The target was a class I SAM-dependent methyltransferase, a member of a family that transfers methyl groups from S-adenosylmethionine. Its site comprised an N-terminal helix and neighbouring helices, strands and loops, which presented both charged and nonpolar side chains to a nanobody. All structures, and every gain, loss or tie described here, were computed rather than measured.

Target sequence: MAQDPEKFDSAMATWQEWQDAPWGRLRYTLAEANLVRHLDEGSGGGPLRILDLAGGDGGDALRLAARGHHVTVVDLAPAMLAAAEARAVERGLADRVSCLLSDVHALPAEIADGGFDVVLCHNLLQYVDDVPGTLATALAPLKEGGLFSVMAINRHSAPLNVAVRQLDPAAALVALDGDRLRNEMFDSELTLHTAEEIMPVLGELGCREVRHYGIRSFCDYLTDDARKYDPAYYADLERLELATTARAPYMHTARLFQLTARKGPAS

Starting nanobody: QVQLVESGGGLVQPGGRLRLSCAASGFDLSFYGVQWYRQSPGTERELVAAIGISPSRTDYGDSVKGRFTISRDNAKTTVYLEMNSLKPEDTATYYCSAFRDLDSYWGRGTQVTVSS

A model of the two together, with the target as the first chain:
Amino acid sequence: MAQDPEKFDSAMATWQEWQDAPWGRLRYTLAEANLVRHLDEGSGGGPLRILDLAGGDGGDALRLAARGHHVTVVDLAPAMLAAAEARAVERGLADRVSCLLSDVHALPAEIADGGFDVVLCHNLLQYVDDVPGTLATALAPLKEGGLFSVMAINRHSAPLNVAVRQLDPAAALVALDGDRLRNEMFDSELTLHTAEEIMPVLGELGCREVRHYGIRSFCDYLTDDARKYDPAYYADLERLELATTARAPYMHTARLFQLTARKGPAS
Amino acid sequence: QVQLVESGGGLVQPGGRLRLSCAASGFDLSFYGVQWYRQSPGTERELVAAIGISPSRTDYGDSVKGRFTISRDNAKTTVYLEMNSLKPEDTATYYCSAFRDLDSYWGRGTQVTVSS
Repeated sequence: MAQDPEKFDSAMATWQEWQDAPWGRLRYTLAEANLVRHLDEGSGGGPLRILDLAGGDGGDALRLAARGHHVTVVDLAPAMLAAAEARAVERGLADRVSCLLSDVHALPAEIADGGFDVVLCHNLLQYVDDVPGTLATALAPLKEGGLFSVMAINRHSAPLNVAVRQLDPAAALVALDGDRLRNEMFDSELTLHTAEEIMPVLGELGCREVRHYGIRSFCDYLTDDARKYDPAYYADLERLELATTARAPYMHTARLFQLTARKGPAS
Repeated sequence: QVQLVESGGGLVQPGGRLRLSCAASGFDLSFYGVQWYRQSPGTERELVAAIGISPSRTDYGDSVKGRFTISRDNAKTTVYLEMNSLKPEDTATYYCSAFRDLDSYWGRGTQVTVSS
């Protein structure tokens, strides 16, 4: 997520179009499906308090609020939060979605000590230098035994995406060792990560029951984008993605990875 | 061959007009947002205009608002930049960039020179 409010505001309309495209829809559908696997374990099915760090215009938050949960969206971009509020009103979810204009590294005390049932850290790590420090900060508002979800761009997908989309093996070879990606939508440089780099950090921070999911394990490698707008084709693609999100080896080269974990006892 | 190609640049007098085109080969531009940038020697790249997948979703830099118009023809999978009332300050290499989600393409640029 871009953290330059001026540049981000100019890209807002384009961002909303991309969220409604097949690849955007799949990113949110898969994230929700993977979270739902774990949500019923924590509180007997009652409403949960969820913190969505760098949650943008509420793509994850609104889906979880529609399931009855209470979600606080934190973001640095005023235009993103205004969009999240407008979408919440439009969908009758305004009493379940709260927005907070804040840096995730400087959360107000009532949030940082808030004892949330779930914390989401989706597509934030690409923008930070101190990954372990950011993850520690993200875990602080989560209650003991609470559910943590982190999602980031998968470095392993970069050479495959270049090879398939650009038909250029030399460029793919360069991408094989690259750890950066330019995000033109938000005019930002992103640092690429891998699930196998992040999983040990979560363990060292006391997390348990870490699960690895792939987000868009096939979609981005199917290059006929027009067909993805056909409802029958999309339905098959969605079923394929749901069937492979937790299935090795397919999840390991997905466009993004999602890790879920439970916060362990304080030591 | 997968590429994004700009055309339509050239030399024009102050007050003149030009139309730049941005066309894709090897992929379908109609699924991409498109931005025009410009860069003069010794300066950083400046965002000039942007268009979403929907032709009605446009945005402009302050220095060109009211003079430049970005548009797209999805049947031709081409994006245009109509440049009117050109000034010497508009002299630059103009680049188009196509993007969606995390994927992007850049053209090599086309030179626009506004000089009497």

Residues were numbered sequentially along each chain, not by an antibody scheme. Each candidate added one substitution to the reference, the best design up to that point.

The first candidate, G52F, replaced a CDR2 glycine that grazed the target's Thr14 and Glu17. The mutant was predicted to bind less avidly than the reference. The ring lay against both residues and Ala13, but the binder's Arg57 lost its salt bridge to Glu17. Phenylalanine may have been too bulky so close to the helix.

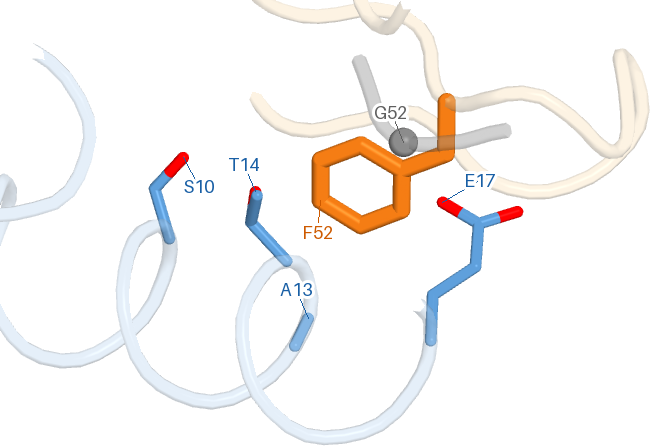
G52F beside target Ser10, Ala13, Thr14 and Glu17, with the old side chain gray, the new one orange and the target's residues blue. Here and below, any dashes link polar atoms that lie close in one sampled model; the text goes by what most predictions agree on, which may be fewer bonds.

S54G removed the side chain of a CDR2 serine whose backbone hydrogen-bonded to the target's Glu17. After this substitution, the predicted affinity was about the same, and the reference was retained. The bond survived, presumably because it needed no side chain.

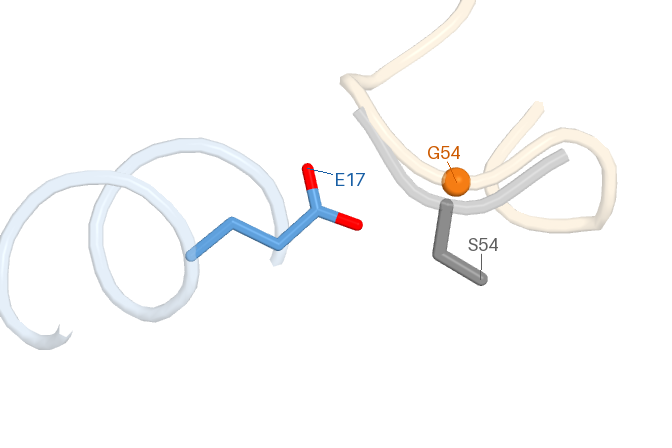
S54G beside target Glu17.

G52S returned to the glycine near the target's Thr14 and Glu17. With serine there, the target was expected to find the binder a tighter partner, and this candidate became the reference. Ser52 rested against the target's Ser10 and Ala13, while the binder's Leu47 and Asp59 reached target Phe8, and Asp59 bonded to the backbone of target Asp9. A small side chain apparently seated this face better. The binder's Arg57 again lost its salt bridge, so that loss alone could not explain the phenylalanine result.

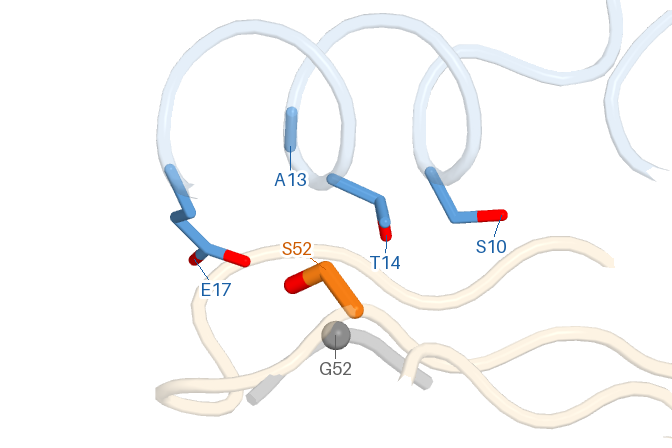
G52S beside target Ser10, Ala13, Thr14 and Glu17.

R100L altered a CDR3 arginine that lay against the target's Trp18 and Trp23 and paired with Asp225, despite the nearby positive charges of Arg165 and Lys228. Introducing leucine sharply lowered the predicted affinity. The complex could not be modelled with confidence, so new contacts were unknown. Leucine probably lacked the reach and charge to serve both the tryptophans and the aspartate.

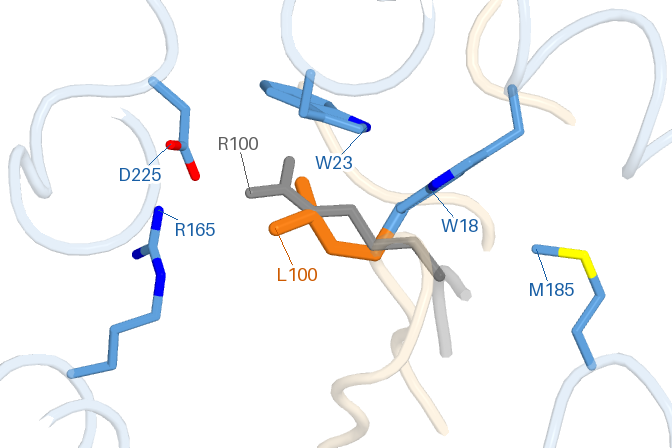
R100L among target Trp18, Trp23, Arg165, Met185 and Asp225.

Y32Q exchanged a CDR1 tyrosine that only brushed the target's Arg165 and Asp225. The mutant was predicted to bind far less avidly. Again no reliable arrangement emerged. Such light contacts did not explain the loss, although the ring may have supported the binder's own loops.

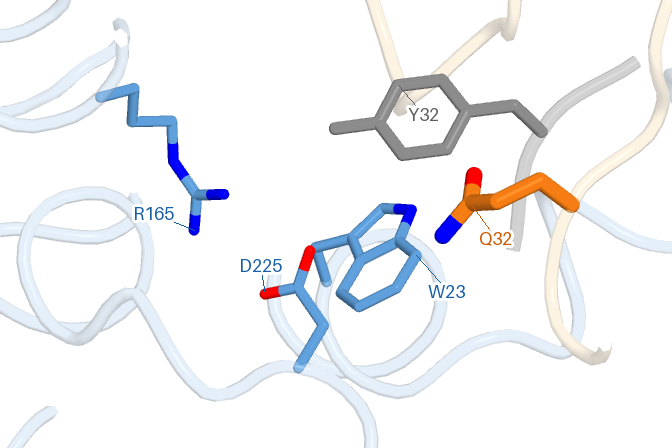
Y32Q near target Trp23, Arg165 and Asp225.

D101W replaced a CDR3 aspartate lying against the target's Trp18. After this substitution, the computed affinity was higher, and the candidate became the reference, now carrying both G52S and D101W. The indole kept the Trp18 contact and reached the target's Trp15, Asn123 and Leu256. It probably filled a largely nonpolar recess ill suited to a short, charged side chain.

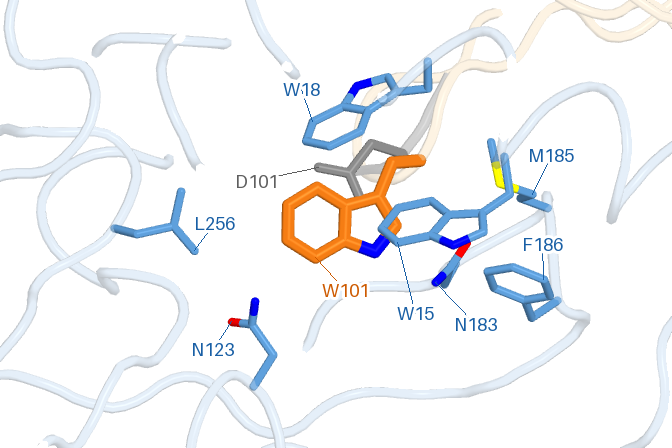
D101W among target Trp15, Trp18, Asn123, Asn183, Met185, Phe186 and Leu256.

S54R changed a binder serine that by now bonded to the target's Glu17 through both backbone and hydroxyl. With arginine there, the binder was expected to be a looser partner. Only the backbone bond remained, and the binder's Trp106 also lost its hydrogen bond to target Glu184. No salt bridge formed, so the arginine apparently offered nothing in exchange for the hydroxyl.

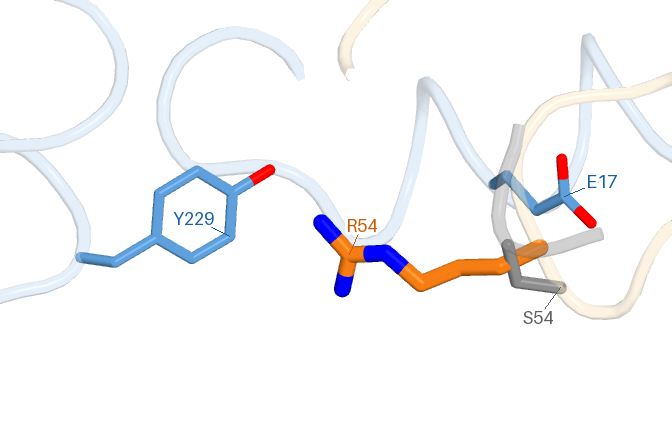
S54R near target Glu17 and Tyr229.

D103N neutralized a CDR3 aspartate that hydrogen-bonded to the target's Asn161 and paired with Arg255, close to the like charge of Asp220. Introducing the amide greatly lowered the predicted affinity. The hydrogen bond persisted but the salt bridge disappeared. Because the two side chains are nearly the same size, the result suggested that attraction to Arg255 outweighed any repulsion from Asp220.

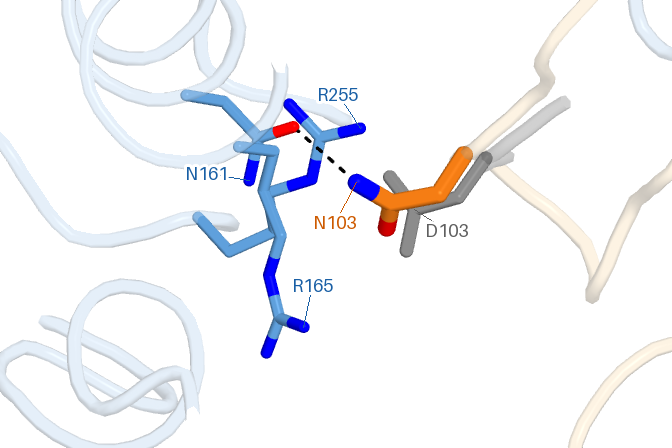
D103N beside target Asn161, Arg165 and Arg255.

S104K lengthened a CDR3 serine that rested on the target's Glu184. The mutant was predicted to bind less avidly than the reference. Lysine did form a salt bridge with Glu184, but the binder's Trp101 shifted from target Trp15 and Asn123 toward Ile153 and Arg255. The new ion pair seemed not to repay the disturbance to the loop.

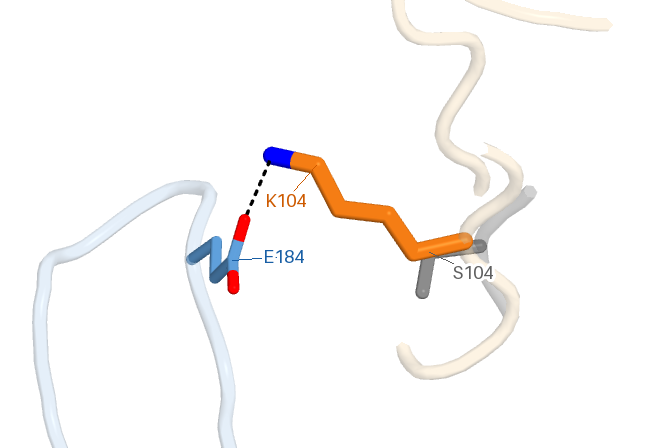
S104K beside target Glu184.

Y105G stripped the ring from a CDR3 tyrosine in light contact with the target's Arg165 and Gln166. After this substitution, the predicted affinity was much lower. Glycine made no lasting contact with the target. The penalty exceeded what the lost contacts suggested, and may have reflected a more flexible, less well supported loop.

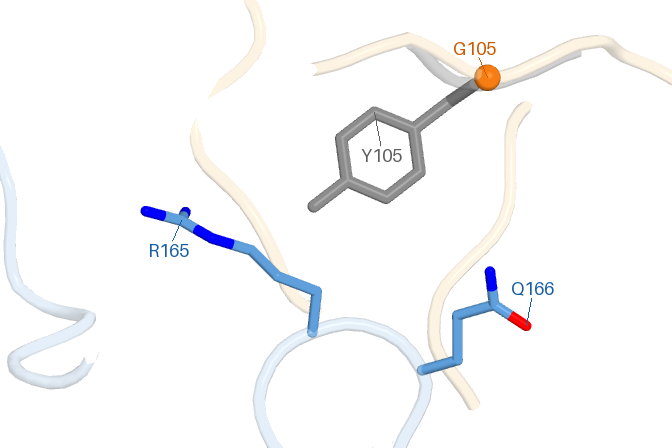
Y105G near target Arg165 and Gln166.

S104L placed a nonpolar side chain where the binder's serine met target Glu184. The target was expected to find this candidate a looser partner. Leucine still touched Glu184, but the binder's Trp101 lost target Asn123, as it had with lysine. Both larger residues therefore appeared to unsettle CDR3, whether charged or not.

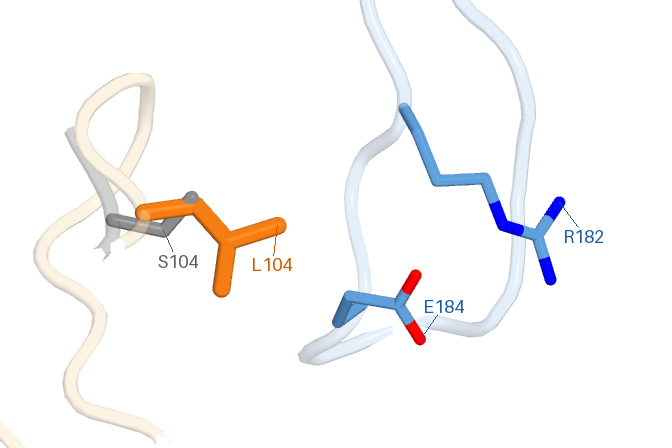
S104L near target Arg182 and Glu184.

S54G was then made on the current reference, in which the serine's backbone and hydroxyl both bonded to target Glu17. Introducing glycine this time lowered the predicted affinity. The backbone bond alone remained, and the binder's Ser104 lost contact with target Glu184. The earlier tie had come before the hydroxyl was engaged, which suggested that the serine's value depended on the rest of the design.

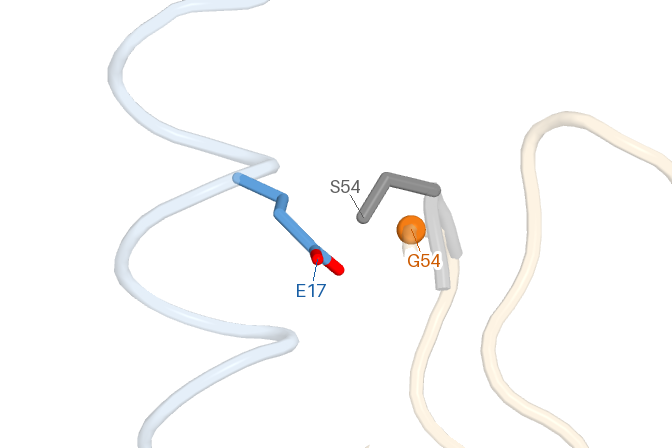
S54G beside target Glu17.

G33T added a branched side chain at a CDR1 glycine that skimmed the target's Thr14. The mutant was predicted to bind far less avidly. Threonine touched Thr14 just as lightly, while the binder's Ser52, Ile53 and Asp59 lost contacts with target Ala13, Thr14 and Ser10, respectively. The added bulk probably nudged CDR2 off its seat on the helix.

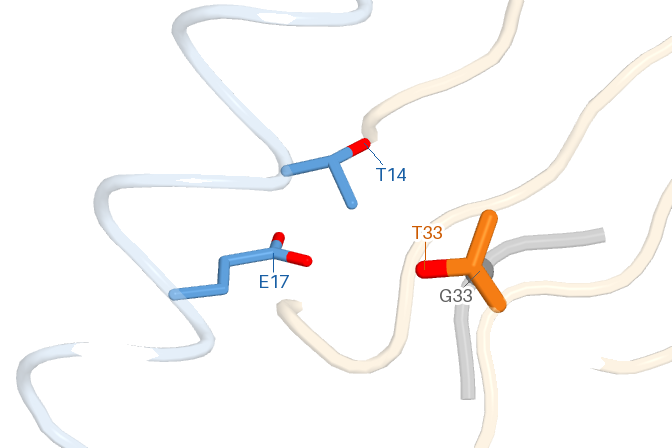
G33T near target Thr14 and Glu17.

I51Y enlarged a CDR2 isoleucine with only glancing contact to the target's Ser10 and Thr14. After this substitution, the computed affinity was much lower. Tyrosine found no steady partner on the target, the binder's Ile53 left target Thr14, and its Ser54 lost the hydroxyl bond to target Glu17. Position 51 usually faces into a nanobody's fold, so the ring may have distorted CDR2 from within.

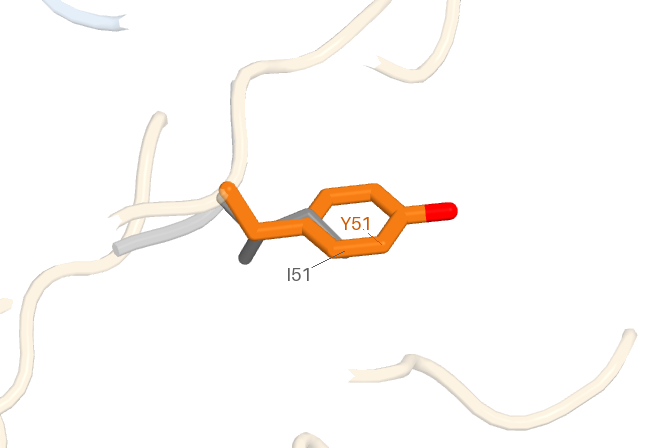
Close-up of I51Y, with no target residue near enough to be drawn.

F31L replaced a CDR1 phenylalanine nestled among the target's Trp23, Asp225, Ala226 and Tyr229. With leucine there, the binder was expected to be a looser partner. It retained Asp225 and Tyr229 but no longer reached Trp23 or Ala226. The broader aromatic ring probably spanned this patch better.

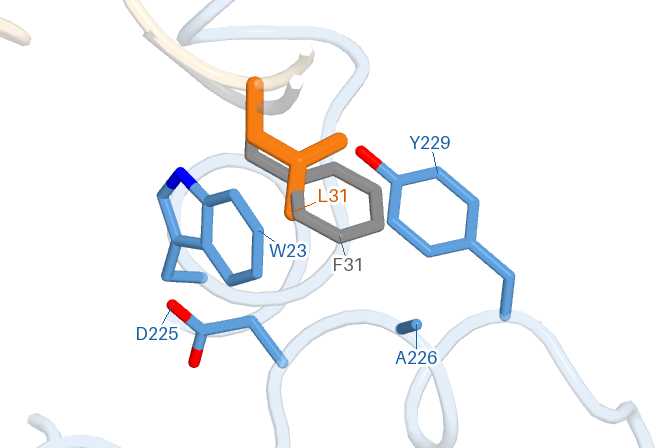
F31L among target Trp23, Asp225, Ala226 and Tyr229.

The best design overall thus carried G52S and D101W. It was predicted to bind far better than the starting nanobody, although its interface was modelled with only moderate confidence.

Final nanobody: QVQLVESGGGLVQPGGRLRLSCAASGFDLSFYGVQWYRQSPGTERELVAAISISPSRTDYGDSVKGRFTISRDNAKTTVYLEMNSLKPEDTATYYCSAFRWLDSYWGRGTQVTVSS

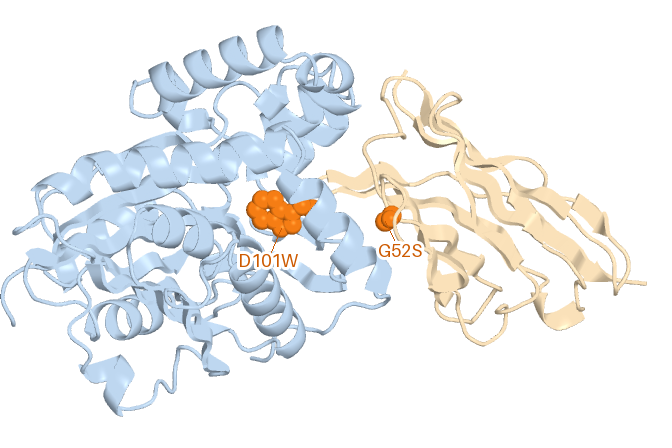
The whole final complex, with the target pale blue, the binder pale orange and the side chains that differ from the start as orange spheres.

The predictions favored a binder whose CDR3 offered arginine at 100 for the target's Trp18, Trp23 and Asp225, a large aromatic residue at 101 for the recess by Trp15 and Leu256, and a negative charge at 103 for Arg255. Binder position 31 preferred an aromatic ring against target Trp23 and Tyr229. Small polar serines suited binder positions 52 and 54, along the helix bearing target Glu17, and 104, beside target Glu184. The predictions disfavored bulk at binder positions 33, 51, 52 and 104, even where it added a contact or a salt bridge. They also disfavored removing the rings of the binder's Tyr32 and Tyr105, which mattered far more than their light contacts implied.